Scientist: The target is the ribonuclease P protein component from Bacteroidota: MINSQTLGRTERLKSRKLIEQVFREGKSITAFPLRLTYARSAVAMSPLQAGFTASSKNFKKATDRNRIKRLLREAYRKQKHQLQSLAPEPEGPIVLFIIYTDKELPTFTLVEEKMKQLIDKLLNQLTINP

The starting nanobody is: QVQLVETGGGLVQAGGSLRLSCAASGNISRFNELGWYRQAPGKQRELVAAIYRNGSAYYADSVQGRFTISRDNAKNAVYLQMNSLTPEDTAVYFCNAFFREFRGPIDVDDYWGQGTQVTVSS

Co-folded model of the target and the binder:
Amino acid sequence: MINSQTLGRTERLKSRKLIEQVFREGKSITAFPLRLTYARSAVAMSPLQAGFTASSKNFKKATDRNRIKRLLREAYRKQKHQLQSLAPEPEGPIVLFIIYTDKELPTFTLVEEKMKQLIDKLLNQLTINP
Amino acid sequence: QVQLVETGGGLVQAGGSLRLSCAASGNISRFNELGWYRQAPGKQRELVAAIYRNGSAYYADSVQGRFTISRDNAKNAVYLQMNSLTPEDTAVYFCNAFFREFRGPIDVDDYWGQGTQVTVSS
């Protein structure tokens, strides 16, 4: 069994102010069927914060959306260490929101594979344009 | 619910130009991001250009200076003008519209077209 990392309370994006900022100002990266929107925020209290959602258009049942969010959180938790090395100064904290956009319920295998691609693309983007 | 239909793809010689159009079945003025993505055989889908609600645009490094994204809210259309094409631009091009809402429950919608083939011959 591969050890998973915890996703602590300070690493989860829950502030409505920060969510609004990411939704207003964020740039997108895609690894279909995942989308990531991110922004730098001087007001975030933690170097790296993540939120997770699924499209309400595609999934009307809250239980389905909650299952998808759990799969996203689990895949992110296992892979987020790569991003933690880039979150510190001088550009400021990173806030991000990860979204599942397909119509079919995903498997964890698919989510995990695409999460890796998403994180790799974000790392490249932050290296080129911090 | 919005449907996106791409047109304007085709075969063009290197150095040539092509203009892609994306017709939306609904009001595009509400979208936070409108964009063009492409996918070459055996490669991942990549962002080519995006236009945001505030009118600013983003371009991938590989197309900067050669491609121009624009929108016409009255016609519910998004365009990609592609100049100085090279064989490396060969791909299926997809229109994308992304809506996010946070007033009340957080909600997001991501719409994709079926794609249009662009082939650039040497």

Where do they meet?

Colleague: The nanobody's CDR3 loop covers a hydrophobic patch formed by target Ile19, Phe23, Phe97 and Ile99, bordered by target Arg35 and the polar Ser55 to Lys57 loop. Numbering runs sequentially along each chain, not by an antibody scheme. All structures and outcomes here are computed predictions of the interface, not measurements.

Scientist: What does Asp109→Asn do in CDR3?

Colleague: It ranks worse than the starting sequence. Asp109 hydrogen-bonds to target Ser55 and lies against Lys57, while the variant cannot be placed reliably. Asparagine is similar in size but neutral, so the charge beside that lysine probably matters.

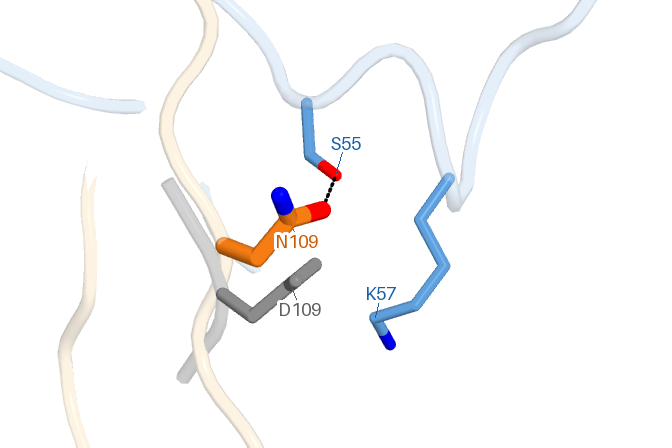
Asp109→Asn, with the old side chain gray, the new one orange, and target Ser55 and Lys57 blue. Dashes in these pictures mark polar contacts in a single prediction; a bond that most other predictions lack is treated as absent in the text.

Scientist: And Asp109→Tyr?

Colleague: This also underperforms in silico. No dependable binding geometry emerges, consistent with the target loop preferring a small acid to a bulky neutral ring.

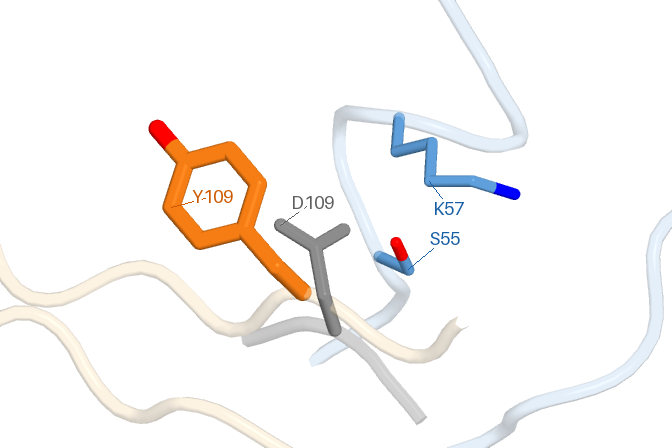
Asp109→Tyr beside target Ser55 and Lys57.

Scientist: What about Arg100→Tyr in CDR3?

Colleague: Predicted affinity is about unchanged, so the parent sequence stays. Tyrosine still rests on target Phe23 but loses arginine's hydrogen bond to that residue's backbone. A few framework contacts also disappear, apparently at little net cost.

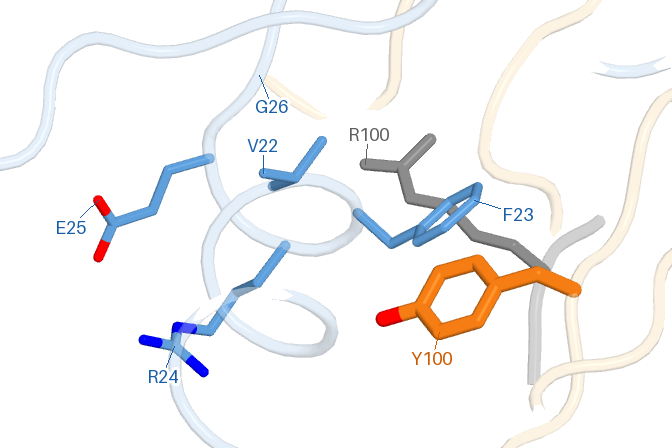
Arg100→Tyr with target Val22 through Gly26.

Scientist: How does Val108→Tyr + Asp110→Glu fare?

Colleague: The pair is expected to hurt. Val108 nestles among target Phe23, Thr53, Ser55 and Ile99, and Asp110 forms a salt bridge with target Arg35. The variant's placement is uncertain; the ring may crowd the patch, or the longer acid may fit poorly.

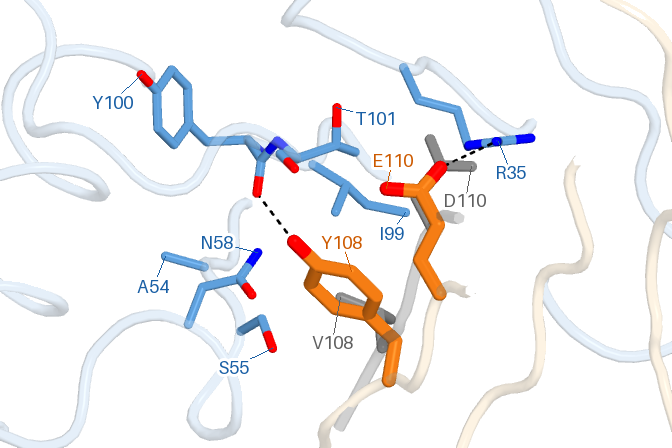
Val108→Tyr + Asp110→Glu near target Arg35, Ser55, Ile99 and Thr101.

Scientist: And Ile106→Pro, in the same loop?

Colleague: It ranks better and becomes the parent sequence. Proline keeps isoleucine's contacts with target Ile19, Phe23 and Phe97 and adds a backbone hydrogen bond to Thr53. Its ring may hold the loop in a suitable shape, outweighing some lost framework contacts.

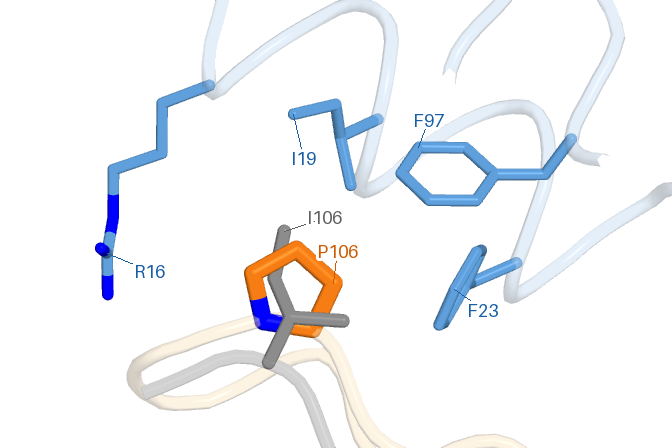
Ile106→Pro among target Arg16, Ile19, Phe23 and Phe97.

Scientist: What happens with Tyr52→Lys in CDR2?

Colleague: Predicted affinity increases, and the change is kept. Tyrosine has no consistent contact, whereas lysine lies along target Glu25 and hydrogen-bonds to the backbones of Phe23 and Gly26. Exposed carbonyls at a helix end plausibly suit its positive charge. The nanobody also shifts, bringing its Tyr58 against the target.

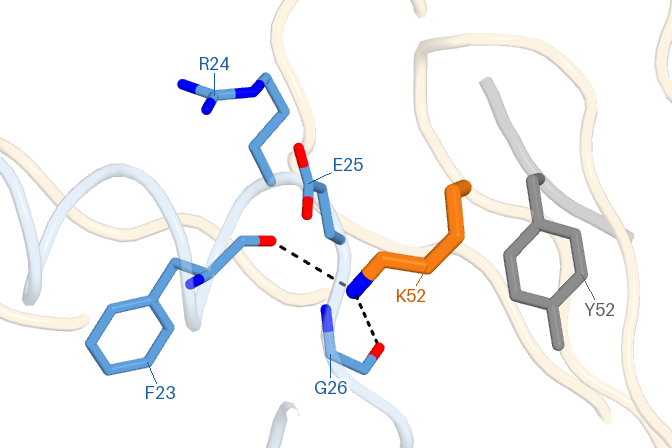
Tyr52→Lys with target Phe23 through Gly26.

Scientist: What about Asp107→Ser + Asp110→Ser in CDR3?

Colleague: Together they are predicted to be damaging. Ser107 keeps a hydrogen bond to target Ser56 but loses the one to its backbone. Ser110 only grazes target Arg35, so the salt bridge is gone. Either loss could contribute.

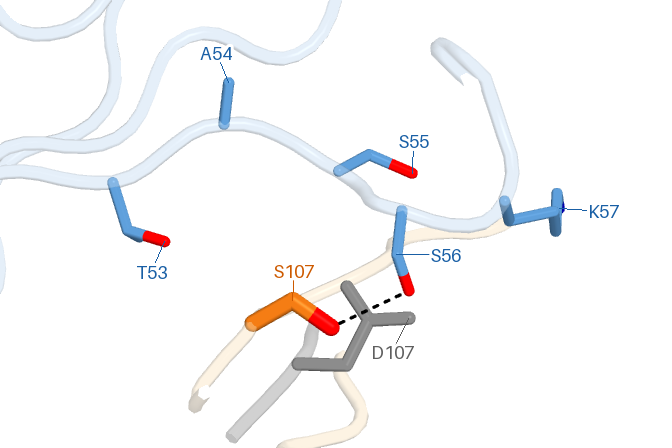
Asp107→Ser beside target Thr53 through Lys57.

Scientist: And Asp107→Met alone?

Colleague: It ranks about level and is not adopted. Methionine touches target Ser56 without aspartate's hydrogen bonds, while binder Val108 and Asp109 gain bonds to that loop, perhaps compensating. This hints that position 110 is the more sensitive one.

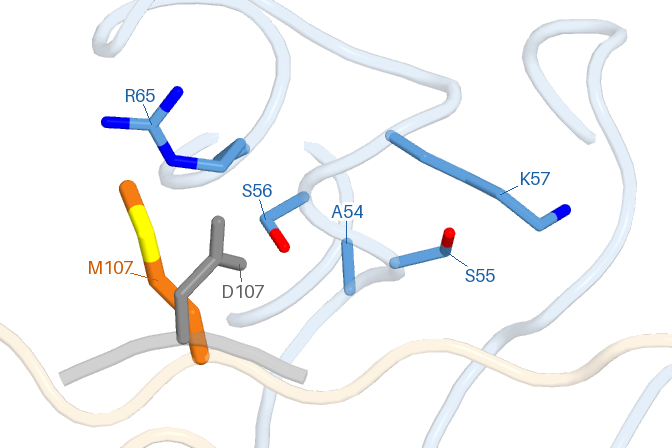
Asp107→Met near target Ser56, Lys57 and Arg65.

Scientist: What does Glu33→Ser do in CDR1?

Colleague: Predicted affinity decreases sharply. Glu33 hydrogen-bonds to target Ser28 and pairs with Arg35, and the variant has no reliable placement. Serine is uncharged and probably too short to serve both partners.

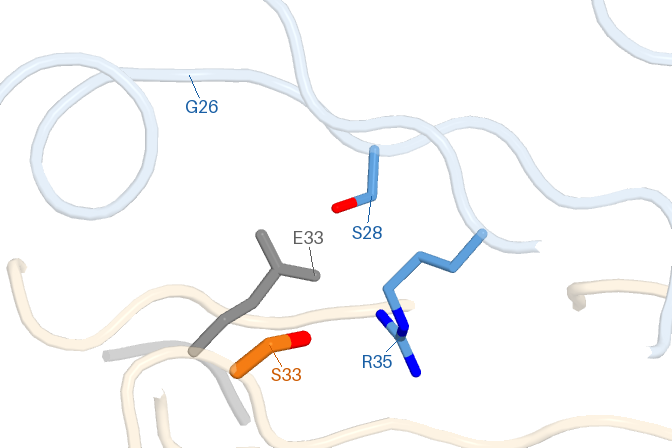
Glu33→Ser with target Gly26, Ser28 and Arg35.

Scientist: How about Tyr58→Gln in CDR2?

Colleague: It underperforms the parent sequence in silico. Like tyrosine, glutamine lies against target Lys27 and bonds to the Ser28 backbone, and it adds packing on Ser28. The contacts do not explain the decline.

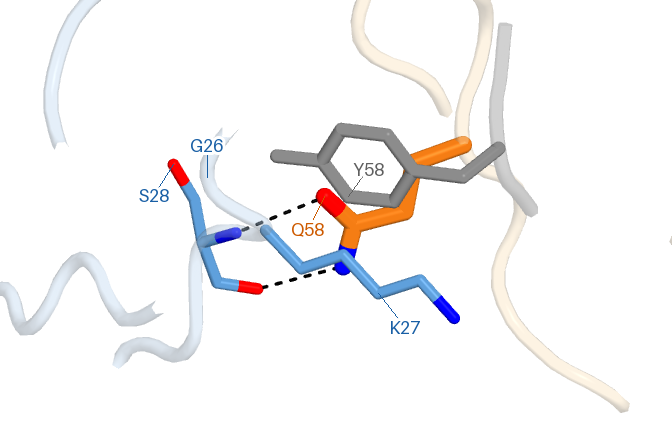
Tyr58→Gln beside target Gly26, Lys27 and Ser28.

Scientist: And Asn32→Phe + Phe102→Trp, in CDR1 and CDR3?

Colleague: They are predicted to be tolerated, without a gain, so neither is kept. Asn32 merely brushes target Phe23, whereas phenylalanine presses against Phe23 and Arg24. Trp102 keeps the backbone bond to target Arg16 but loses packing on Ile19, Glu20 and Phe23. The effects may cancel.

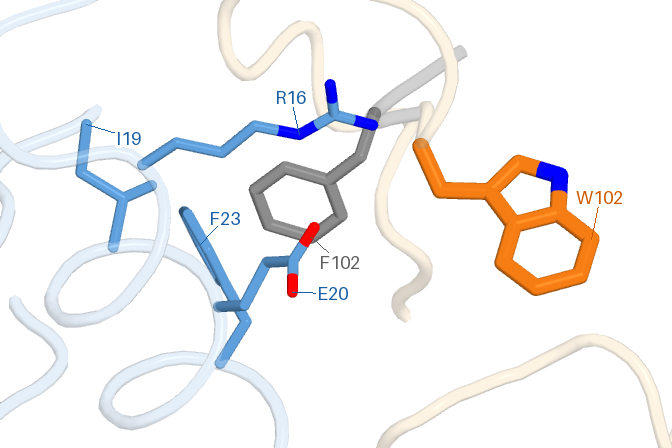
Phe102→Trp among target Arg16, Ile19, Glu20 and Phe23.

Scientist: What about Phe102→Tyr + Asp107→Asn?

Colleague: The ranking hardly moves, and the parent sequence stands. Tyr102 hydrogen-bonds to target Glu20 but gives up Arg16, Ile19 and Phe23. Asn107 touches target Ser56 without hydrogen bonds. New contacts from binder Pro106 and Val108 may offset the losses.

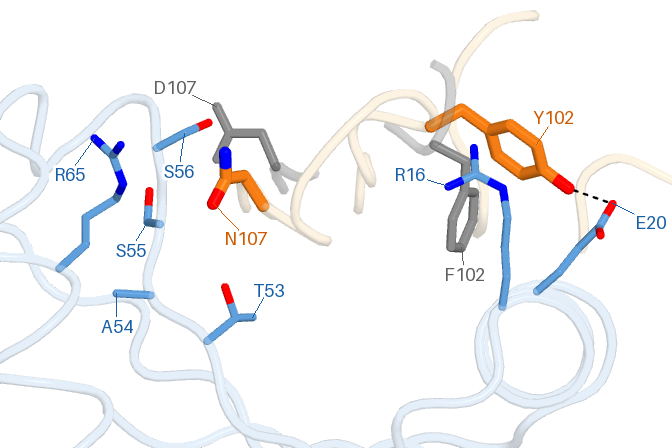
Phe102→Tyr + Asp107→Asn near target Arg16, Glu20 and Ser56.

Scientist: And Tyr58→Phe + Asp110→Gln?

Colleague: This variant ranks worse. Lacking the hydroxyl, Phe58 still meets target Lys27 but loses the bond to the Ser28 backbone. Gln110 replaces the salt bridge to target Arg35 with a hydrogen bond. Either change may be responsible.

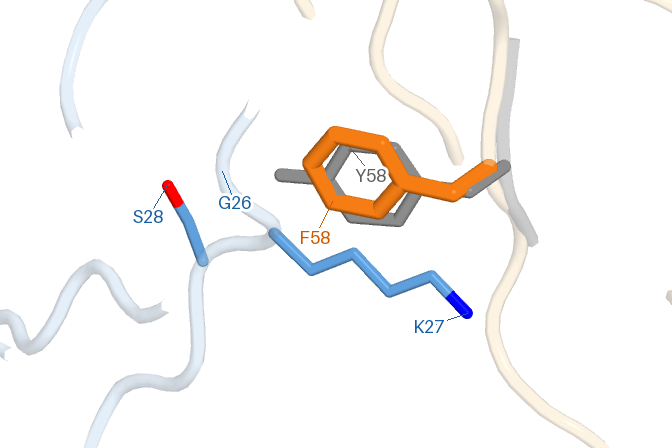
Tyr58→Phe with target Gly26, Lys27 and Ser28.

Scientist: How does Tyr58→Asn + Phe98→Leu fare?

Colleague: It outperforms the parent sequence in silico and replaces it. Asn58 preserves the contacts with target Lys27 and Ser28. In CDR3, Leu98 stays on target Phe23 and Arg35 but leaves Ile99. Framework Tyr37, Arg45 and Leu47 gain contacts while binder Lys52 and Phe102 lose some. The smaller side chains may jointly let the framework settle closer.

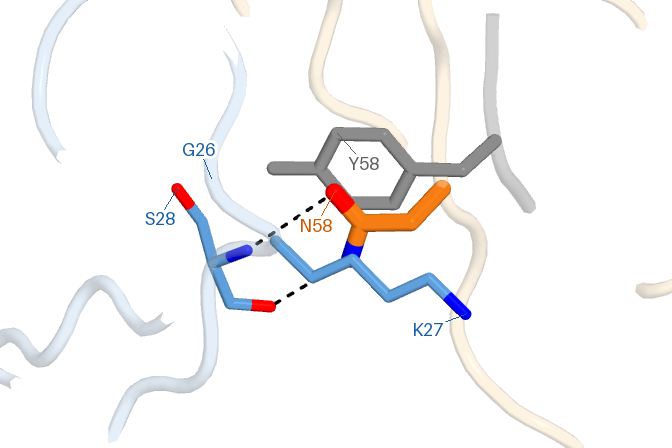
Tyr58→Asn beside target Gly26, Lys27 and Ser28.

Scientist: What about Asn54→Gly + Arg100→Phe?

Colleague: The pair is predicted to be advantageous and is carried forward. In CDR2, Gly54 trades packing on target Arg24 and Glu25 for a backbone-to-backbone bond with Arg24. Phe100 covers target Ile19 as well as Phe23. Glycine's flexibility and the ring's hydrophobic fit could both help, but their effects are not separated.

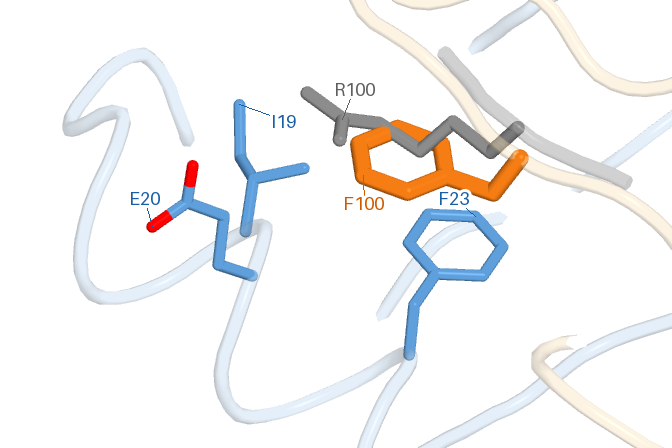
Arg100→Phe with target Ile19, Glu20 and Phe23.

Scientist: And Asn58→Ala?

Colleague: It is expected to hurt greatly. Alanine loses target Lys27 and the Ser28 backbone bond, and several framework contacts vanish too. A methyl group probably cannot anchor this strand, though the glutamine variant suggests that a hydrogen bond alone is not enough.

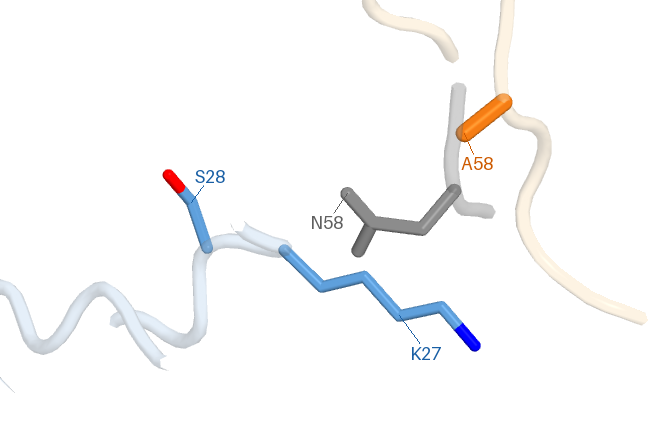
Asn58→Ala near target Lys27 and Ser28.

Scientist: What does Ser56→Thr + Phe102→Tyr do, in the nanobody's CDR2 and CDR3?

Colleague: Predicted affinity holds about steady, and neither change is adopted. Thr56 retains the bond to target Glu25's backbone and adds packing there. Tyr102 stays against target Arg16 and Ile19 but leaves Glu20. Both conservative changes preserve much of the local fit.

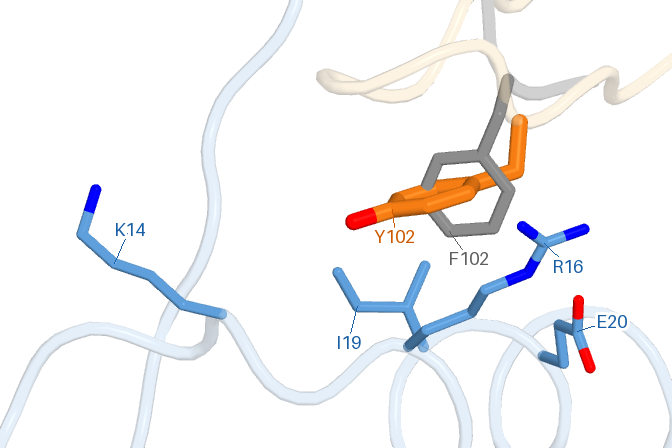
Phe102→Tyr among target Lys14, Arg16, Ile19 and Glu20.

Scientist: And Asn58→Leu + Phe100→Asn?

Colleague: That ranks far worse, with no trustworthy geometry. Leucine's side chain cannot hydrogen-bond to target Ser28, and asparagine offers little hydrophobic surface to target Ile19 and Phe23. Either mismatch could account for it.

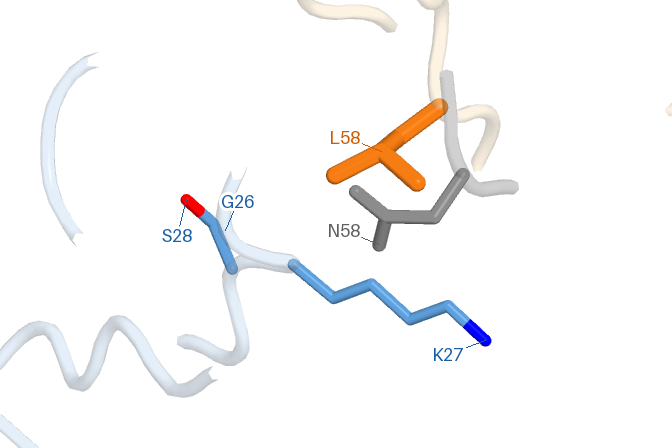
Asn58→Leu beside target Gly26, Lys27 and Ser28.

Scientist: Which design ranks best overall?

Colleague: The one carrying Tyr52→Lys + Asn54→Gly + Tyr58→Asn + Phe98→Leu + Arg100→Phe + Ile106→Pro. It ranks far better than the start, and its interface is predicted with confidence. Its sequence is: QVQLVETGGGLVQAGGSLRLSCAASGNISRFNELGWYRQAPGKQRELVAAIKRGGSANYADSVQGRFTISRDNAKNAVYLQMNSLTPEDTAVYFCNALFFEFRGPPDVDDYWGQGTQVTVSS

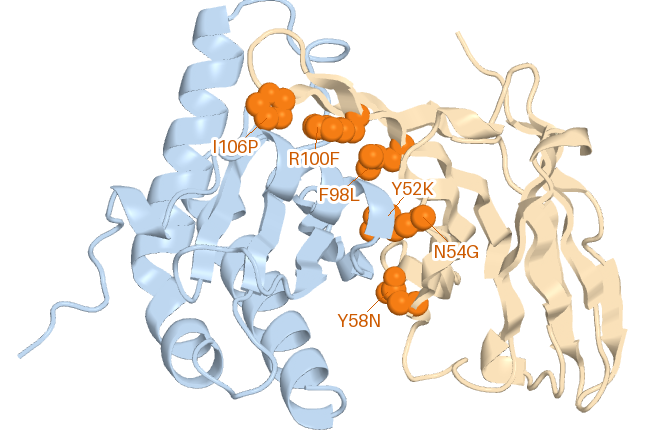
The final complex, with the target pale blue, the binder pale orange, and side chains that differ from the start as orange spheres.

Scientist: So what does this target want from a binder?

Colleague: The predictions favor acids facing its basic residues: binder Glu33 and Asp110 at target Arg35, and binder Asp109 beside target Lys57. Over the hydrophobic patch around target Phe23, they favor binder Leu98, Phe100, Pro106 and Val108, although only the proline's benefit is isolated. Along target Arg24 to Ser28, they favor backbone hydrogen bonding, supplied by binder Lys52, Gly54 and a compact, polar Asn58.

Binder position 107 tolerates some neutral replacements, and position 102 accepts other aromatics in paired changes. The predictions argue against neutralizing binder positions 33 or 109, or putting alanine or glutamine at 58. Less directly, from paired changes, they also disfavor replacing Asp110, enlarging Val108, and placing a hydrophobic side chain at 58 or a small polar one at 100.